Swapping residues on a minibinder against Streptococcus MreC

The surface this binder covers is a mixed one. Edge strands of the target offer greasy side chains and open backbone, a short helix presents a lysine, and nearby loops add acidic residues and a histidine. The target is the cell shape-determining protein MreC from Streptococcus, and the sequence used may be a single domain of it. The binder is an 86-residue minibinder. Everything below, structures and outcomes alike, was computed, and nothing here was measured at the bench.

Target sequence: MITRSPVFWKQELTIDAGSSKGASENMLAIANGGLIGSVSKVEDHSTTINLLTNTENSDKISVKILHGSTEIYGIIVGYDKETELLKISQLNSNNDISAGDRVTTGGLGNFNVKDIPVGEVVATTHSSDYLTREVTVKLSADTKDLHVVELVGN

Starting design: MKEEILKILDEIEKAEEDKEVKLGDFEVSLKPIEGGEKRKYKLRAVLPIPPDDLLRIIVYTNKPFTDEEFKKAIEEFKELVRKYLQ

In the starting model, the binder's Glu27 paired with the target's Lys21, Arg44 with Asp16, and Arg56 with Glu150. Val46, Leu55, Ile57 and Val59, all on strands, covered the target's Ala17, Gly22, Leu151 and Ile15. The binder's second helix lay over the target's His147 and Val148. Each mutant was built on the running best, at first the starting design, and its swaps were kept only if it ranked higher.

The first mutant carried Leu54 to Ala and Glu69 to Arg. It was disfavored by the calculation, so neither swap was kept. Leu54, in a loop, had lightly touched the target's Val152 and Gly153, while Glu69, on the second helix, sat against His147 with the acidic Asp145 nearby. The mutant had no reliable modelled pose. Arg should have eased the clash of like charges, so charge at 69 does not explain the drop.

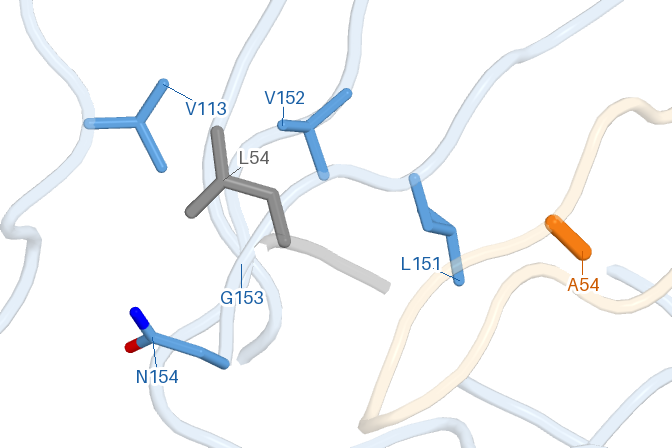
Leu54 to Ala, laid onto the earlier design's pose, near the target's Val113, Leu151, Val152, Gly153 and Asn154; old side chain gray, new one orange, target residues blue. Here and below, any dashes link polar atoms that lie close in one sampled model; the description keeps to bonds found in a majority of the models.

Next came Ile57 to Asp with Glu76 to Phe. Predicted affinity was lower than for the running best, and the start stood. Ile57, on a strand, had packed against the target's Leu151, and Glu76, on the helix, against Val148. Neither contact could be placed confidently afterward. A charged Asp is probably a poor match for greasy Leu151, though the two swaps were not separated.

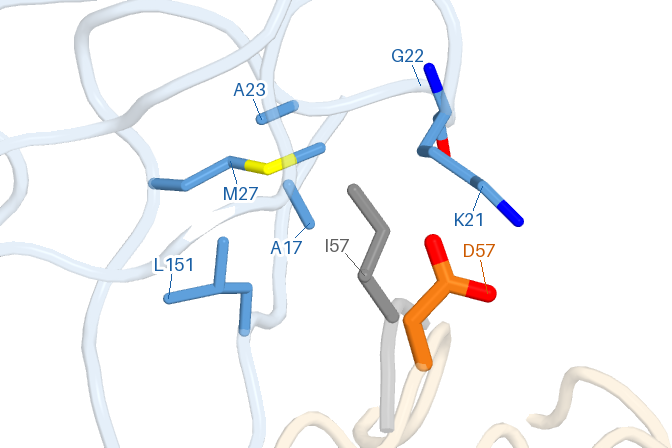
Ile57 to Asp, with the target's Ala17, Lys21, Gly22, Ala23, Met27 and Leu151.

Another mutant combined Arg56 to Asn and Val59 to Leu. The pair was predicted to impair binding relative to the running best, and was dropped. Arg56 had formed a salt bridge with the target's Glu150, and its strand neighbor Val59 had packed on Ile15. The new interface was not modelled with confidence. Asn has no charge to offer Glu150, which may be part of the loss.

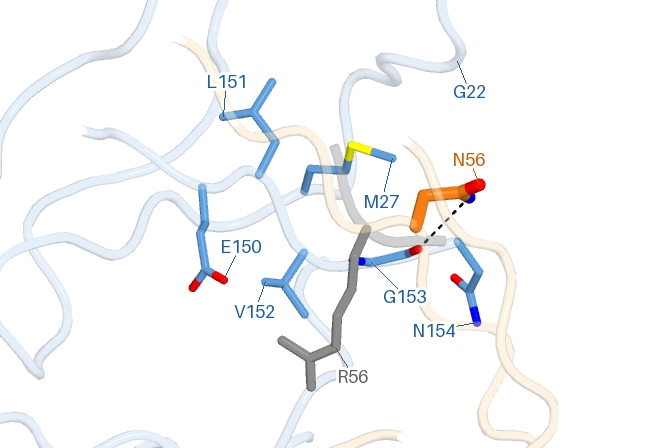
Arg56 to Asn, with the target's Gly22, Met27, Glu150, Leu151, Val152, Gly153 and Asn154.

Three swaps followed together: Glu27 to Gln, Tyr60 to Glu and Glu76 to Phe. The calculation disfavored them, leaving the start as the running best. On the binder's strands, Glu27 had held the target's Lys21 by charge and Tyr60 had grazed His147; on the helix, Glu76 had rested on Val148. The model gave no trustworthy replacement contacts. Neutral Gln likely gave up the charge pairing with Lys21.

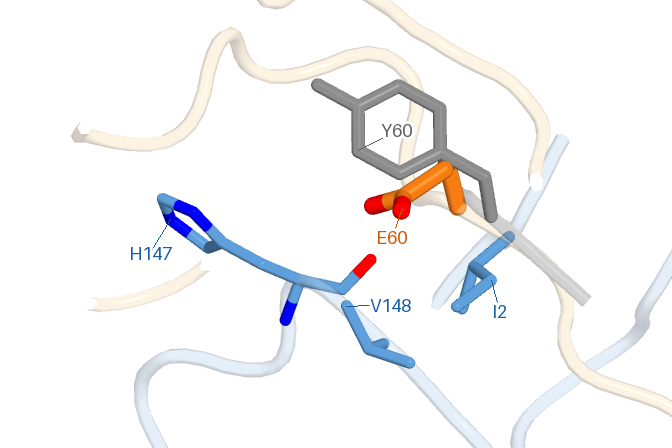
Tyr60 to Glu, with the target's Ile2, His147 and Val148.

Glu27 to Arg was then paired with Glu69 to Pro. This mutant was predicted to be harmful to binding and was not carried forward. Glu27 had bridged to the target's Lys21, and Glu69 had packed on His147. The modelled complex became too uncertain to read new contacts. Arg would place positive charge opposite positive Lys21, a likely but unproven contributor.

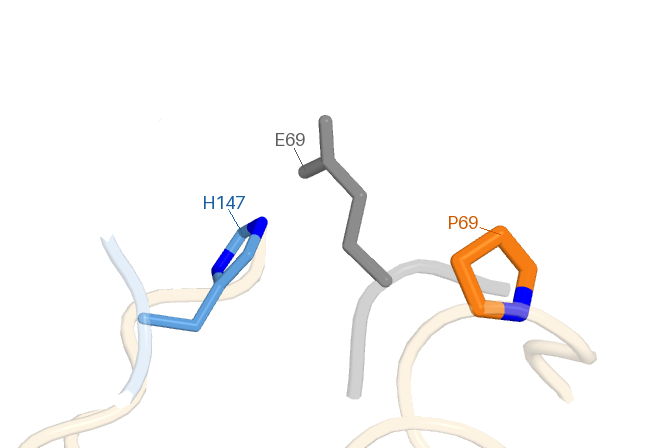
Glu69 to Pro, laid onto the earlier design's pose, with the target's His147.

Two helix positions changed in the next mutant, Glu76 to Asn and Leu80 to Ala. Predicted affinity fell below that of the running best, which stayed in place. Glu76 had packed on the target's Val148, while Leu80 had made light contact with Val148 and Glu150. No dependable pose came back. Ala offers less greasy surface than Leu, which may have mattered.

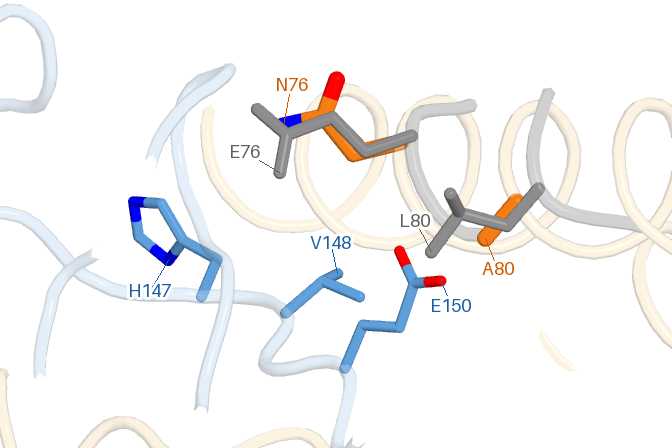
Glu76 to Asn and Leu80 to Ala, laid onto the earlier design's pose, with the target's His147, Val148 and Glu150.

Arg56 to Ser, Thr61 to Glu and Tyr84 to Gln were tried as a set. The set was disfavored by the calculation, so the running best did not change. Arg56 had bridged to the target's Glu150, loop residue Thr61 had brushed Leu146, and Tyr84, far along the helix, had brushed Glu150. None of these survived in a confident model. Like Asn before it, Ser is uncharged and could not answer Glu150.

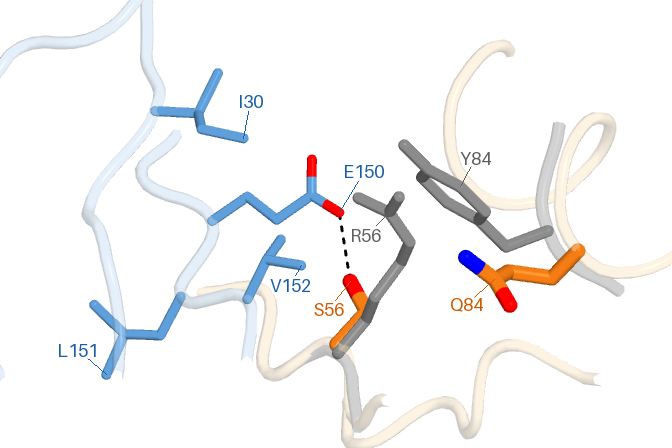
Arg56 to Ser and Tyr84 to Gln, with the target's Ile30, Glu150, Leu151 and Val152.

The next mutant held Glu27 to Lys, Val59 to Ile and Lys63 to Arg. It was predicted to impair binding, and all three swaps were dropped. The salt bridge from Glu27 to the target's Lys21 had been in place, with Val59 on Ile15 and loop residue Lys63 lightly touching Leu146 and His147. The new pose was unreliable. Lysine facing lysine probably repelled; the other two swaps were milder, but their effects remain unknown.

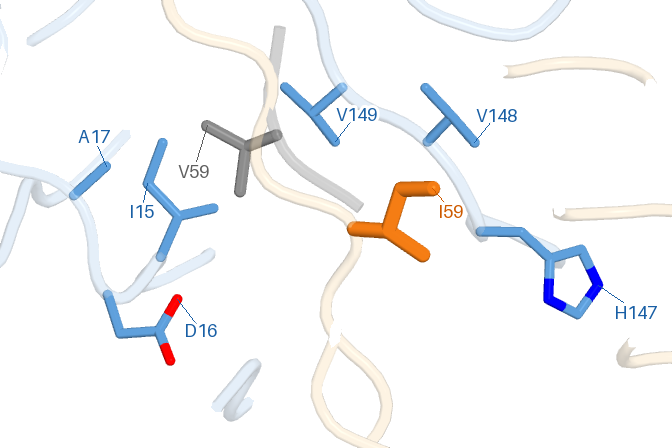
Val59 to Ile, laid onto the earlier design's pose, with the target's Ile15, Asp16, Ala17, His147, Val148 and Val149.

Glu27 to Met and Ala73 to Leu made up another mutant. Its predicted affinity was lower than the running best's, and the start was retained. Glu27 had paired with the target's Lys21, and Ala73, a small helix residue, had sat against His147. The model could not settle the altered interface. Met has no charge for Lys21, a plausible part of the cost.

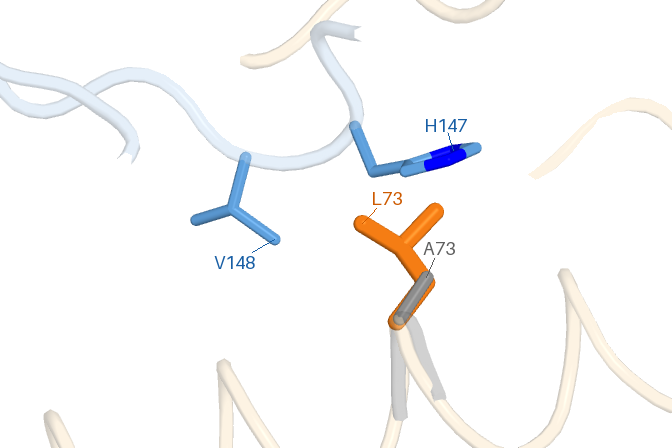
Ala73 to Leu, laid onto the earlier design's pose, with the target's His147 and Val148.

Thr61 to Trp came with Leu80 to Met. The calculation disfavored the combination, and neither swap went forward. Thr61 had only grazed the target's Leu146, and Leu80 had lightly touched Val148 and Glu150. With no confident pose for the mutant, the contacts do not say why it ranked lower; Met at 80 is still greasy.

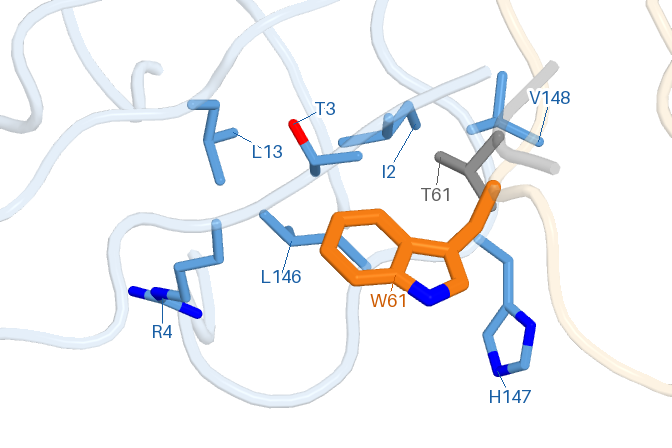
Thr61 to Trp, with the target's Ile2, Thr3, Arg4, Leu13, Leu146, His147 and Val148.

Val46 to Ala was combined with Ala73 to Ser. The change was predicted to be harmful, so the running best remained the start. Val46, on the third strand, had packed on the target's Ala17 and Lys21, and Ala73 on His147. Neither interaction could be confirmed in the new model. The smaller Ala at 46 probably covered less of that patch.

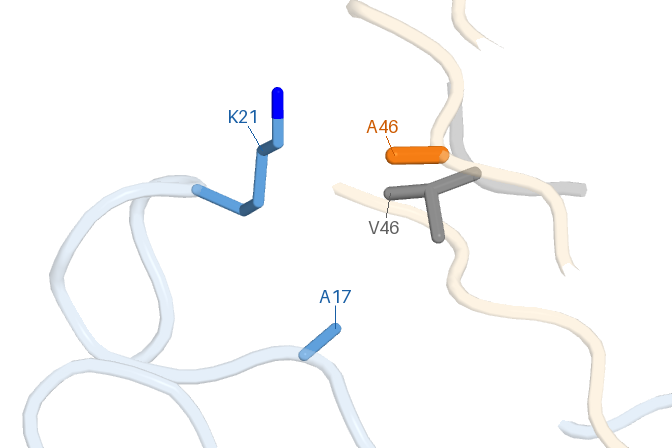
Val46 to Ala, laid onto the earlier design's pose, with the target's Ala17 and Lys21.

Leu55 to Gln, Glu69 to Lys and Leu80 to Phe went in together. They were predicted to impair binding and were not kept. Leu55, on a strand, had packed on the target's Gly22; Glu69 had leaned on His147 close to Asp145; Leu80 had lightly touched Val148 and Glu150. The pose was lost to uncertainty. Polar Gln may suit the spot at Gly22 less well than Leu.

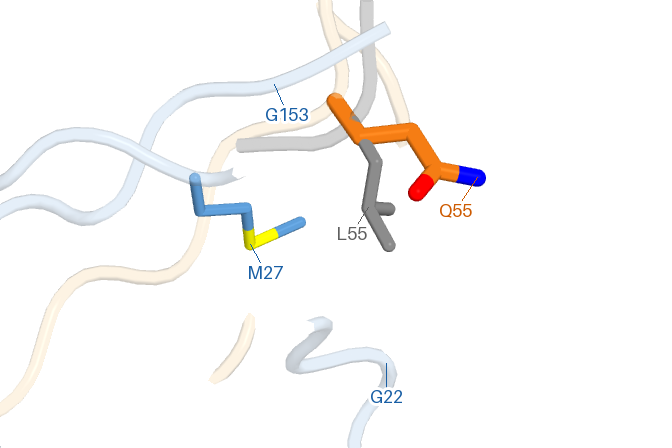
Leu55 to Gln, with the target's Gly22, Met27 and Gly153.

Tyr60 to Gln and Glu76 to Tyr formed the next mutant. It was predicted to be harmless, level with the running best, and was not carried forward. Gln60 still only grazed the target's His147, now with Val148 as well. Tyr76 kept its packing on Val148 and added a hydrogen bond to Glu150. Elsewhere, the binder's Lys42 bridged to Asp16 and Leu54 packed on Gly153, but Arg44 came close to Lys21, a like charge that may have offset some of the gains.

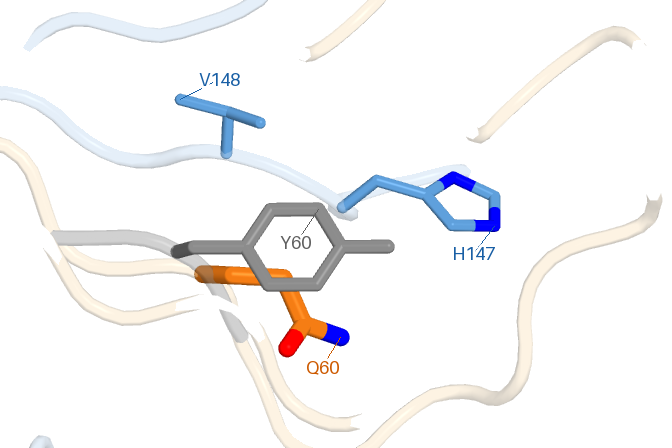
Tyr60 to Gln, with the target's His147 and Val148.

Glu27 to Met returned, this time with Ala73 to Ser. Predicted affinity was again lower than the running best's, and the start stood. The original Glu27 had bridged to the target's Lys21, and Ala73 had packed on His147. The mutant's contacts could not be modelled reliably. The missing negative charge at 27 is a reasonable suspect, but the pairing leaves Ser73's share open.

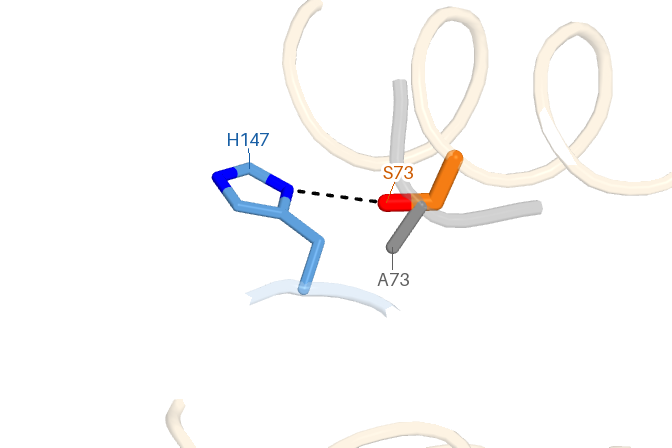
Ala73 to Ser, with the target's His147.

Thr61 to Lys was joined by Phe77 to Trp. The calculation disfavored this mutant, and both swaps were discarded. Thr61 had touched the target's Leu146 lightly, and Phe77, on the helix, had done the same with Val148. The new model was not confident, and such slight starting contacts do not explain the drop.

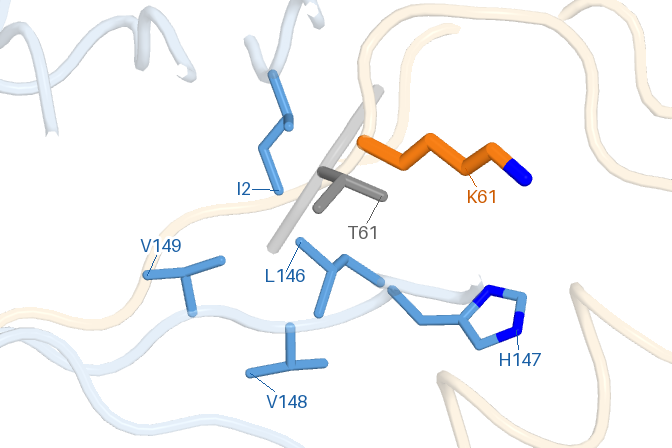
Thr61 to Lys, with the target's Ile2, Leu146, His147, Val148 and Val149.

Lys38 to Glu, Val46 to Ile and Pro48 to Val were introduced as a trio. They were strongly favored by the calculation, a large predicted gain, and all three entered the running best. Residue 38, in a loop, had no steady target contact before or after. Ile46 kept its packing on the target's Ala17 but not on Lys21, which Val48 now covered where Pro48 had only grazed it. Leu54, Ile57 and Phe77 also gained packing, on Gly153, Lys21 and Val148. Better greasy coverage may underlie the gain, but no single swap can claim it.

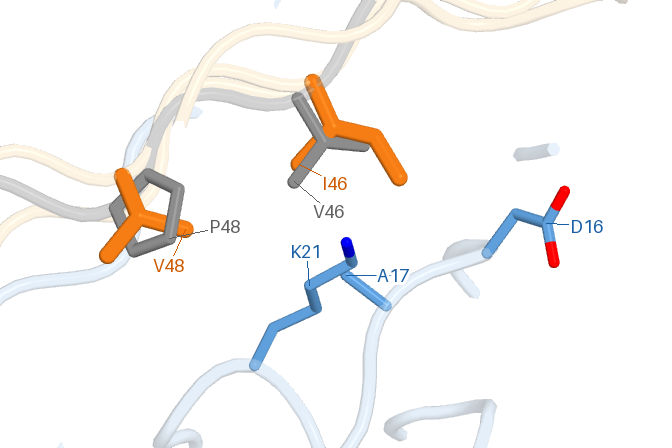
Val46 to Ile and Pro48 to Val, with the target's Asp16, Ala17 and Lys21.

On that background, Arg44 to Gln was paired with Phe65 to Arg. Predicted affinity was higher than the running best's, and both swaps were kept. Arg44 had been making only light contact with the target's Asp16 and Lys21; Gln44 hydrogen-bonded to Asp16. Loop residue Phe65 had no steady contact, whereas Arg65 hydrogen-bonded to both the side chain and backbone of His147. Glu76 gained packing on His147, and Ile57 lost its packing on Lys21. Arg's polarity plausibly suited His147 better than Phe did.

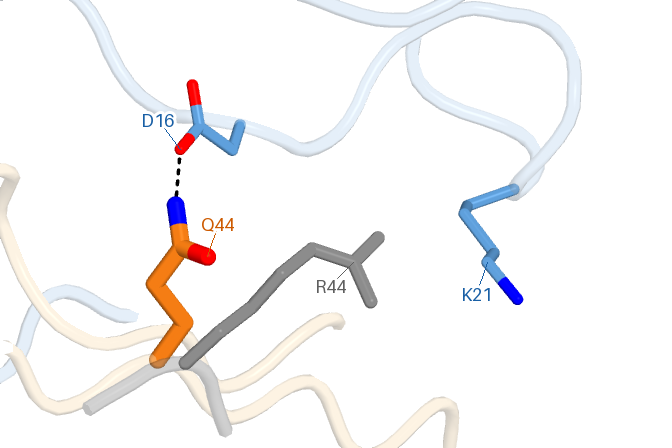
Arg44 to Gln, with the target's Asp16 and Lys21.

Gln44 to Arg, restoring the original residue, was tested with Tyr60 to Ser. The mutant was predicted to improve binding over the running best, and both swaps were kept. Arg44 exchanged Gln44's hydrogen bond to the target's Asp16 for one to that residue's backbone. Ser60 touched His147 and Val148 only lightly, where Tyr60 had packed on Val148, and Glu76 now packed on Val148 too. The contacts do not show which swap mattered.

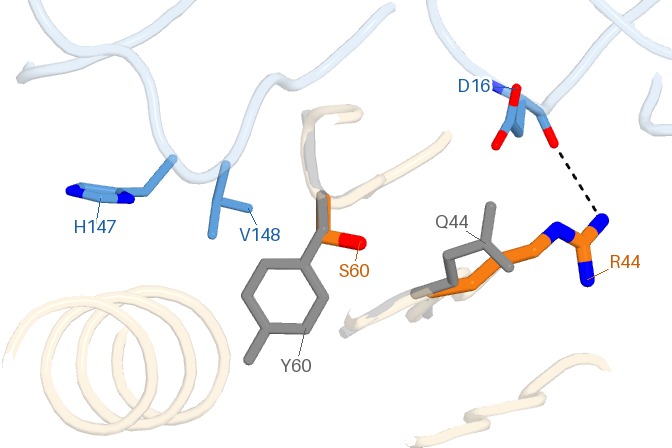
Tyr60 to Ser and Gln44 to Arg, with the target's Asp16, His147 and Val148.

That mutant finished as the overall best, with a large predicted improvement over the start. It differs from the start by Glu38, Ile46, Val48, Ser60 and Arg65.

Final design: MKEEILKILDEIEKAEEDKEVKLGDFEVSLKPIEGGEERKYKLRAILVIPPDDLLRIIVSTNKPRTDEEFKKAIEEFKELVRKYLQ

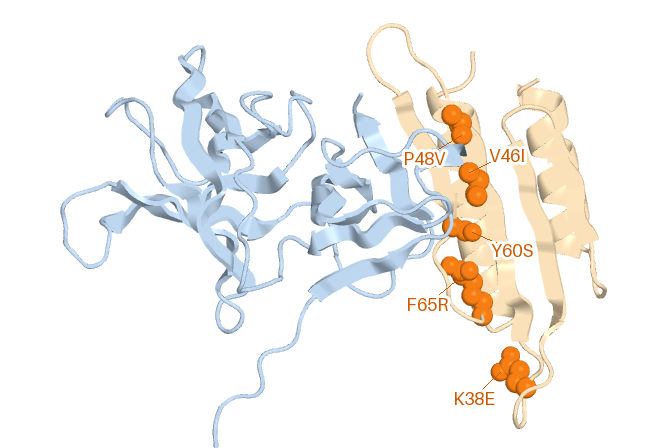
The whole final complex, target pale blue and binder pale orange, with side chains that differ from the start as orange spheres.

What does this target want from a binder? The predictions favor matched charges first: an acid at 27 for the target's Lys21, and Arg at 56 for Glu150. Every replacement tried at either position ranked lower, though always alongside other swaps. Lys63 also bridges to Asp145 in the final model. Arg65 serves His147 through hydrogen bonds, and 44 seems to accept Arg or Gln facing Asp16.

Between those charges, the predictions favor greasy side chains on the strands: Ile46 and Val48 over Ala17 and Lys21, Leu55 and Ile57 around Gly22 and Met27, and Val59 on Ile15. Leu54 covers Val113, Val152 and Gly153. The backbones of 55, 57 and 59 also pair with the target's edge strand at Gly153, Leu151 and Val149.

On the helix, Ala73 fits against His147, with Phe77 and Leu80 on Val148. Loop residue Thr61 hydrogen-bonds to the backbone of Leu146 and His147. Replacements tried at 61, 73, 77 and 80 all came in lower-ranked mutants, so keeping the originals is the cautious choice. Position 60 looks more forgiving, since Gln was neutral and Ser came with a gain.

The swaps to avoid are neutral or positive residues at 27, uncharged ones at 56, and polar or acidic ones at 55 and 57. These remain leads rather than rules, because every mutant carried at least two swaps.